The target was a HigA family addiction module antidote protein from the FCB group.

Target sequence: MARVPSNRIATHPGALLLEQIEEMGLTVNGVARDINLPATHLHEIVHERRDVSVETAIALGVYFGQTPEFWLNAQKTYELSGAEAS

Starting nanobody (VHH), numbered sequentially along the chain: QVQLQESGGGLVQAGGSLRLSCKASGITFSLAQMTWYRQAPGKERELVALINIPGYTKTVDSVKGRFTISRDNVQNTVYLEMNNLKPEDTAVYYCNAISARNLREYWGQGTQVTVSS

All structures and binding effects here were computed, so read them as plausible guesses rather than measurements.

## Variant 1: N52S

Asn52, in the binder's CDR2, lay against target Phe64 and hydrogen-bonded to its backbone. N52S was predicted to favor complex formation by a wide margin, and this variant became the parent, the design on which further edits were made.

Ser52 still rested on Phe64, but the hydrogen bond was gone, and binder Tyr56 no longer sat snugly on target Met24. Lost contacts don't explain a gain. My guess is that space was tight here and the smaller side chain fitted with less strain.

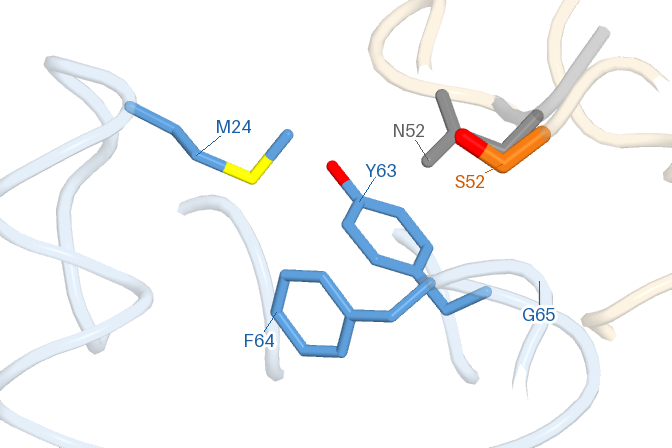
N52S beside target Met24, Tyr63, Phe64 and Gly65, with the old side chain gray, the new one orange and target residues blue. These views use one predicted model apiece and draw its polar contacts as dashes; only those that persist from model to model count as bonds in the text.

## Variant 2: R101S

Arg101 in CDR3 hydrogen-bonded to the backbone of target Arg33 and to target Asn36, which it also leaned on. Versus the parent, the R101S variant was predicted to be the weaker binder, so it was dropped.

Ser101 only grazed target Asp34, Ile35 and Asn36. Serine was probably too short to reach arginine's hydrogen-bond partners, and a new contact between binder Pro54 and target Leu26 evidently did not compensate.

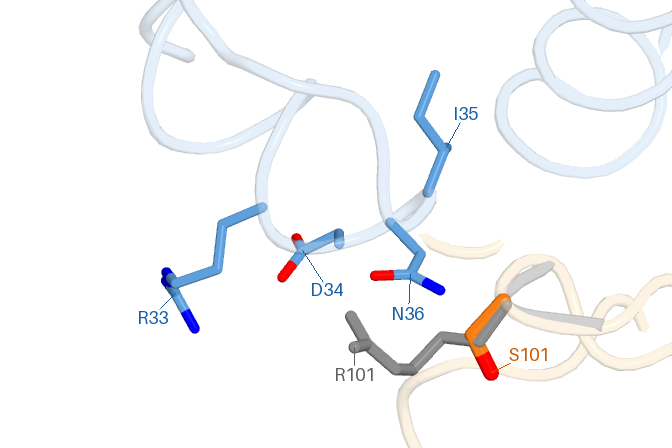
R101S with target Arg33, Asp34, Ile35 and Asn36.

## Variant 3: L31F

Leu31 in CDR1 rested against target Asp34. Relative to the parent, L31F was modelled as detrimental to binding, and leucine stayed.

Phe31 touched the same aspartate, while binder Pro54 gained a contact with target Leu26 and binder Ala100 with target Val62. These contacts don't account for the loss, though an aromatic ring may have been an awkward neighbor for a carboxylate.

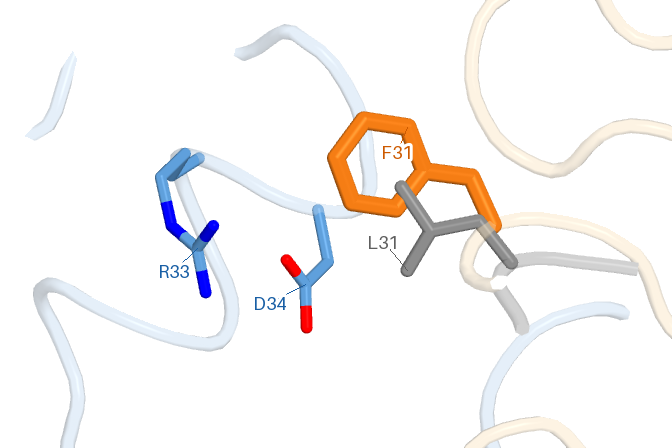
L31F next to target Arg33 and Asp34.

## Variant 4: R101L

This edit put leucine in place of the CDR3 arginine that hydrogen-bonded to target Asn36 and the Arg33 backbone. In the prediction, R101L appeared to impair binding severely, and it was discarded.

Leu101 made only glancing contact with target Asp34 and Asn36. A hydrocarbon side chain cannot donate hydrogen bonds, so it probably had little to offer this polar patch.

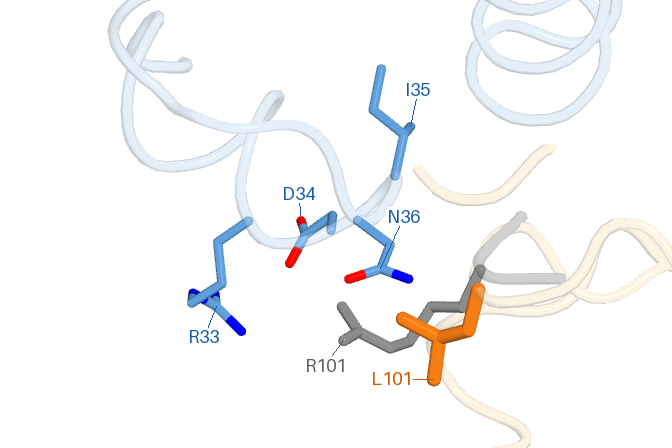
R101L alongside target residues Arg33 through Asn36.

## Variant 5: S52R

The parent's Ser52 sat against target Phe64. Bearing the S52R substitution, the binder was expected to bind far less strongly, so serine was kept.

The variant could not be placed reliably on the target, leaving no contacts to interpret. Arginine is long and charged, and it may simply not have fitted where serine did.

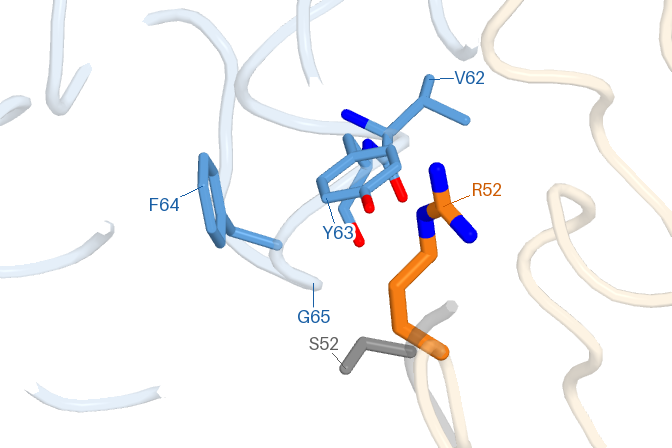
S52R laid onto the parent's pose, with target Val62, Tyr63, Phe64 and Gly65.

## Variant 6: S52I

Here binder Ser52, the neighbor of target Phe64, became isoleucine. S52I was computed to disfavor complex formation heavily, and the parent was unchanged.

Again no trustworthy binding geometry emerged. Isoleucine is uncharged, so charge alone seemed unlikely to explain the trouble at this position. Bulk, here branching right next to the backbone, was the likelier common cause.

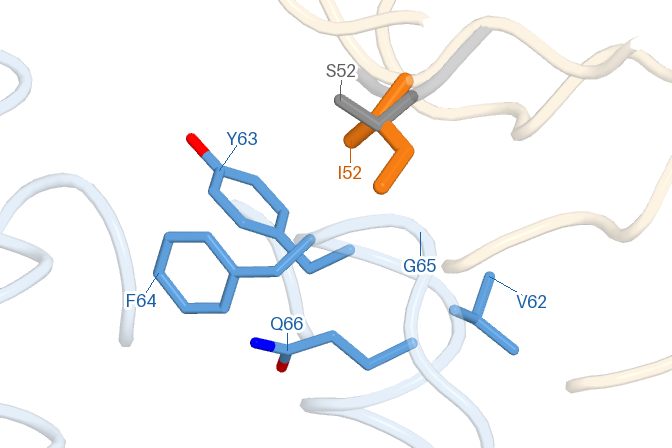
S52I superimposed on the parent's pose, near target residues Val62 through Gln66.

## Variant 7: S52Y

Tyrosine replaced the same CDR2 serine beside target Phe64. Compared with the parent, the S52Y variant was predicted to be much the weaker binder and was set aside.

Its placement on the target was uncertain, so there was no evidence of stacking between the two rings. Serine had now outperformed four larger residues of quite different chemistry, which suggested a size limit.

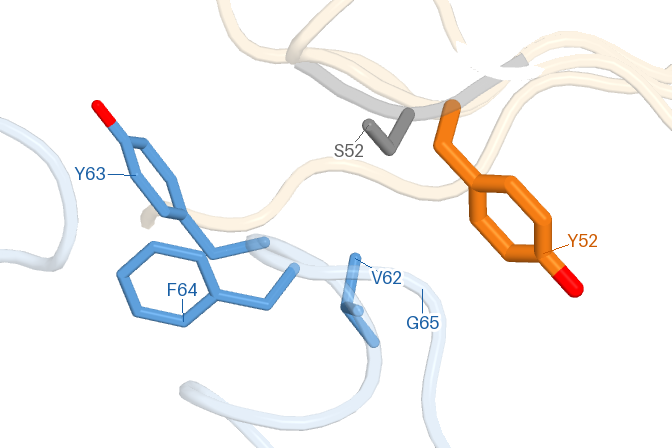
S52Y with target Val62, Tyr63, Phe64 and Gly65.

## Variant 8: Y56T

In the parent, Tyr56 of CDR2 only brushed target Met24, Phe64 and Gly65. Y56T was predicted to be beneficial for binding, and it joined N52S in the new parent.

Thr56 kept just a light touch on Met24, so no added contact explained the gain. Possibly a large ring that contributed so little packing was more hindrance than help at the edge of the interface.

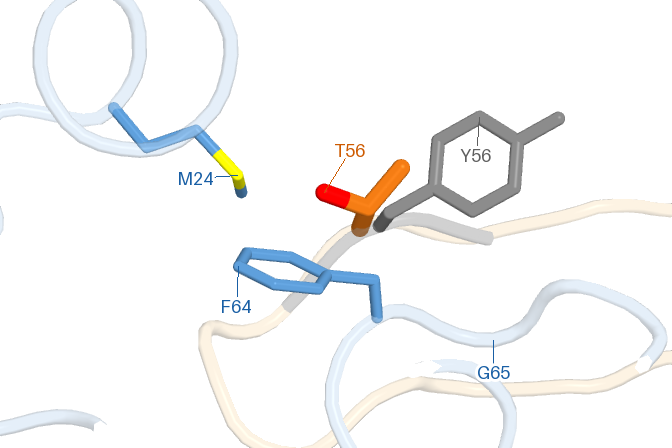
Y56T near target Met24, Phe64 and Gly65.

## Variant 9: L31F with Thr56 present

Binder Leu31, still against target Asp34, was changed to phenylalanine in the updated parent. L31F appeared to impair modelled binding and was not kept.

Phe31 retained the Asp34 contact, and binder Ala100 again picked up target Val62. The cause remained unclear, but the same result in two backgrounds made the preference for leucine more convincing.

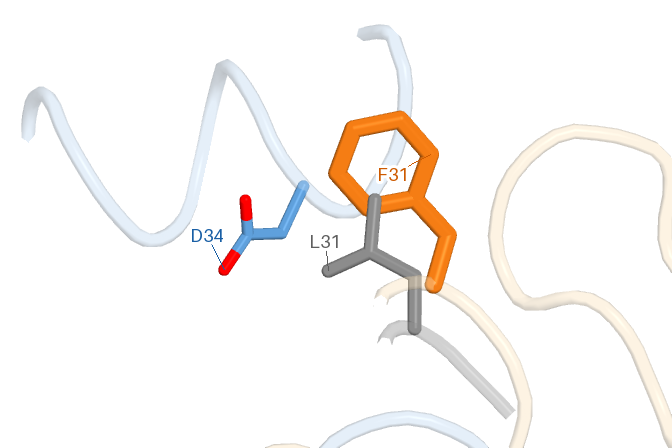
L31F beside target Asp34.

## Variant 10: I98L

Ile98 in CDR3 pressed against Val62, on a target helix. With the I98L substitution, the binder was expected to bind less strongly, so isoleucine remained.

Leu98 also met Val62, and the contacts alone did not separate the two. Since these isomers differ in where they branch, isoleucine's shape may have matched the valine more closely.

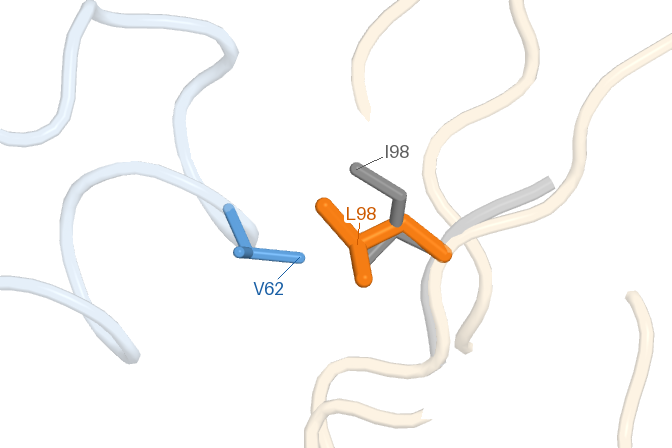
I98L next to target Val62.

## Variant 11: Q33L

Gln33 in the binder's CDR1 also lay against target Val62. Q33L was predicted to favor complex formation and was carried forward with N52S and Y56T.

Leu33 kept Val62 and added target Gly65. Trading a polar amide for a hydrocarbon of similar size probably suited the valine's methyl groups, while glycine, having no side chain, allowed a close approach to the backbone.

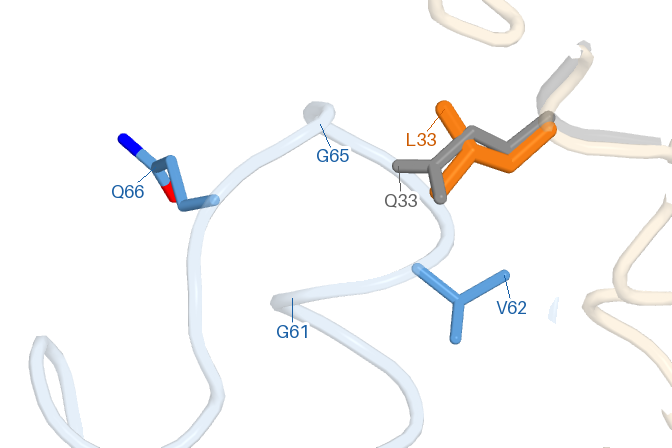
Q33L with target Gly61, Val62, Gly65 and Gln66.

## Variant 12: L103I

Leu103 in CDR3 covered target Ile58, Ala59 and Val62, a nonpolar stretch of helix. Versus the parent, the L103I variant was computed to be about as good a binder, and the parent was retained.

Ile103 reached all three residues. This broader patch apparently accepted either branching pattern, unlike the site facing binder position 98.

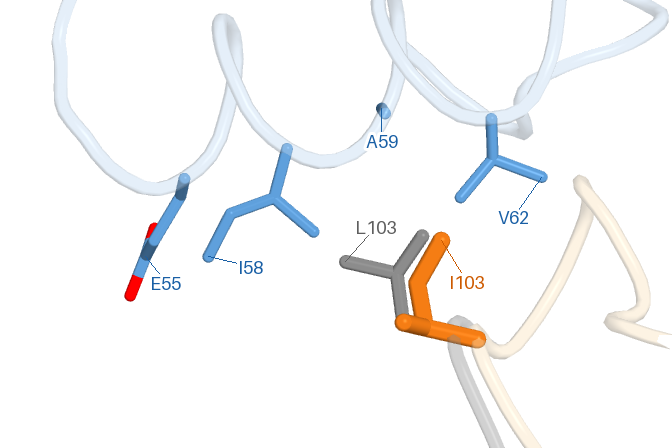
L103I alongside target Glu55, Ile58, Ala59 and Val62.

## Variant 13: P54V

By this stage, Pro54 in CDR2 was nestled among target Met24, Leu26 and Tyr63. Relative to the parent, P54V was modelled as detrimental to binding and was dropped.

Val54 held on to Met24 and Tyr63 but exchanged Leu26 for target Phe64, and binder Ile53 gained target Val62. Losing Leu26 may have mattered. Proline's rigid ring may also have steadied the loop for the backbone hydrogen bond between binder Ile53 and target Tyr63.

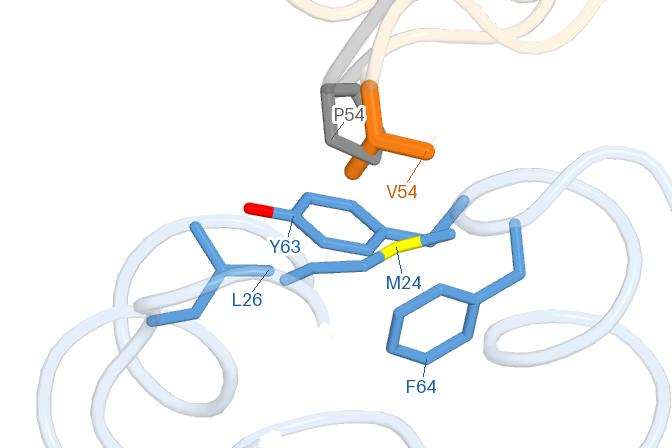
P54V among target Met24, Leu26, Tyr63 and Phe64.

## Variant 14: R101I

Binder Arg101 still made its hydrogen bonds to target Asn36 and the Arg33 backbone. R101I appeared to impair predicted binding, so arginine stayed.

Ile101 merely skimmed target Asp34 and Asn36. All three replacements at this position lost the hydrogen bonds, the likeliest shared reason for their results. The contacts did not show why leucine had cost more than the others.

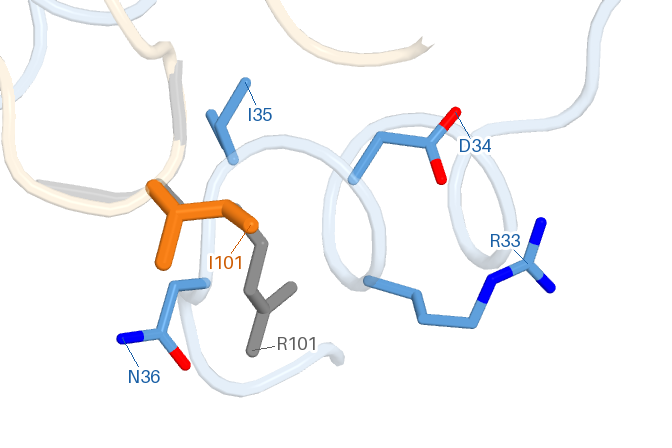
R101I with target Arg33, Asp34, Ile35 and Asn36.

## Variant 15: L33V

The parent's Leu33 spanned target Val62 and Gly65. Carrying L33V, the binder was expected to bind far less strongly, and the edit was rejected.

Val33 lost Gly65 and scarcely reached Val62. Valine is nonpolar too but a carbon shorter, so hydrophobicity apparently helped only if the side chain could bridge the gap.

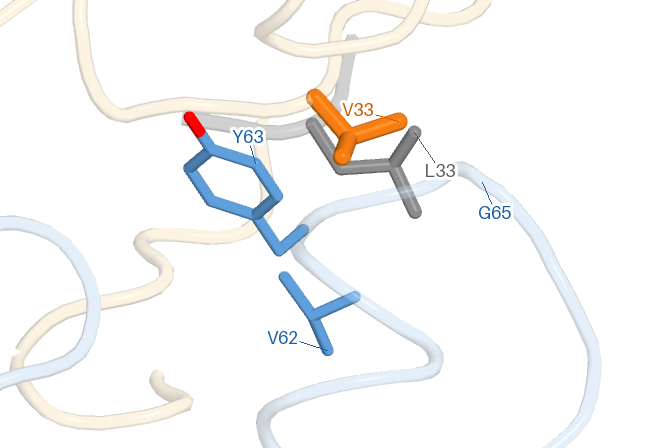
L33V near target Val62, Tyr63 and Gly65.

## Variant 16: L33F

Phenylalanine replaced the same CDR1 leucine, which lay over target Val62 and Gly65. L33F was predicted to disfavor complex formation strongly, and leucine was kept.

No dependable model of the complex came out. The rigid ring may have been too large, which together with the valine result pointed to a narrow size window.

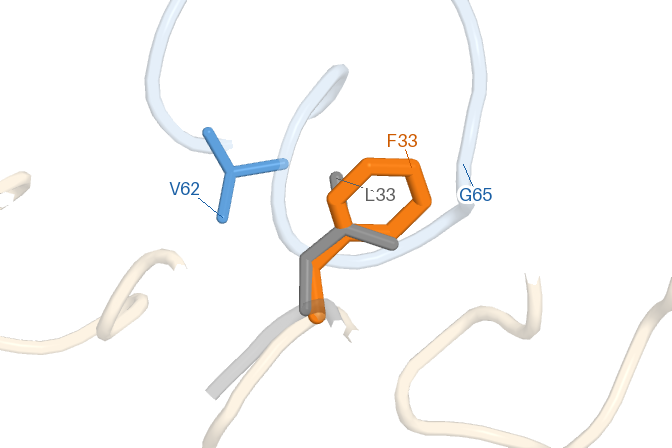
L33F beside target Val62 and Gly65.

## The resulting design and what the target wants

The best design carried Q33L, N52S and Y56T. It was predicted to be a far better binder than the starting nanobody, and its interface was modelled with confidence.

Final sequence: QVQLQESGGGLVQAGGSLRLSCKASGITFSLALMTWYRQAPGKERELVALISIPGTTKTVDSVKGRFTISRDNVQNTVYLEMNNLKPEDTAVYYCNAISARNLREYWGQGTQVTVSS

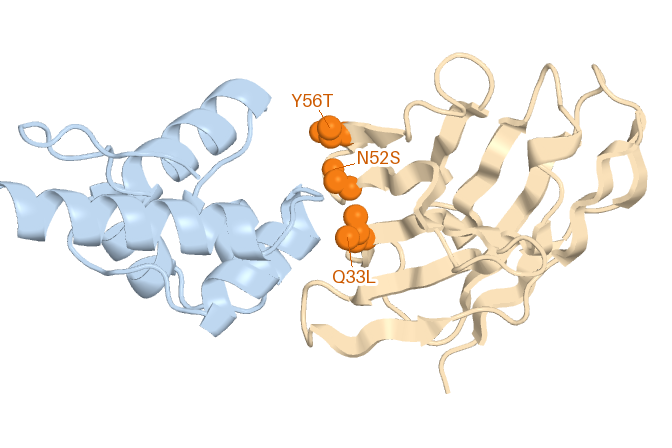
The whole final complex, with the target pale blue, the binder pale orange and the side chains that differ from the start as orange spheres.

The predictions favored aliphatic side chains around target Val62: leucine at binder position 33, isoleucine at 98, and either at 103. Near target Tyr63 and Phe64, they favored a compact CDR2, with a small serine at 52, proline at 54 and threonine over tyrosine at 56. Binder Ile53 and Lys58 supplied hydrogen bonds to the backbones of target Tyr63 and Gly65, respectively, though neither was edited. On the polar patch from target Arg33 to Asn36, the preference was for arginine, a long hydrogen-bond donor, at binder position 101, with binder Leu31 against Asp34.

By the same predictions, the things to avoid in the binder were bulk at 52, aromatic rings at 31 or 33, a shortened side chain at 33, leucine at 98, valine at 54, and short or nonpolar replacements for Arg101.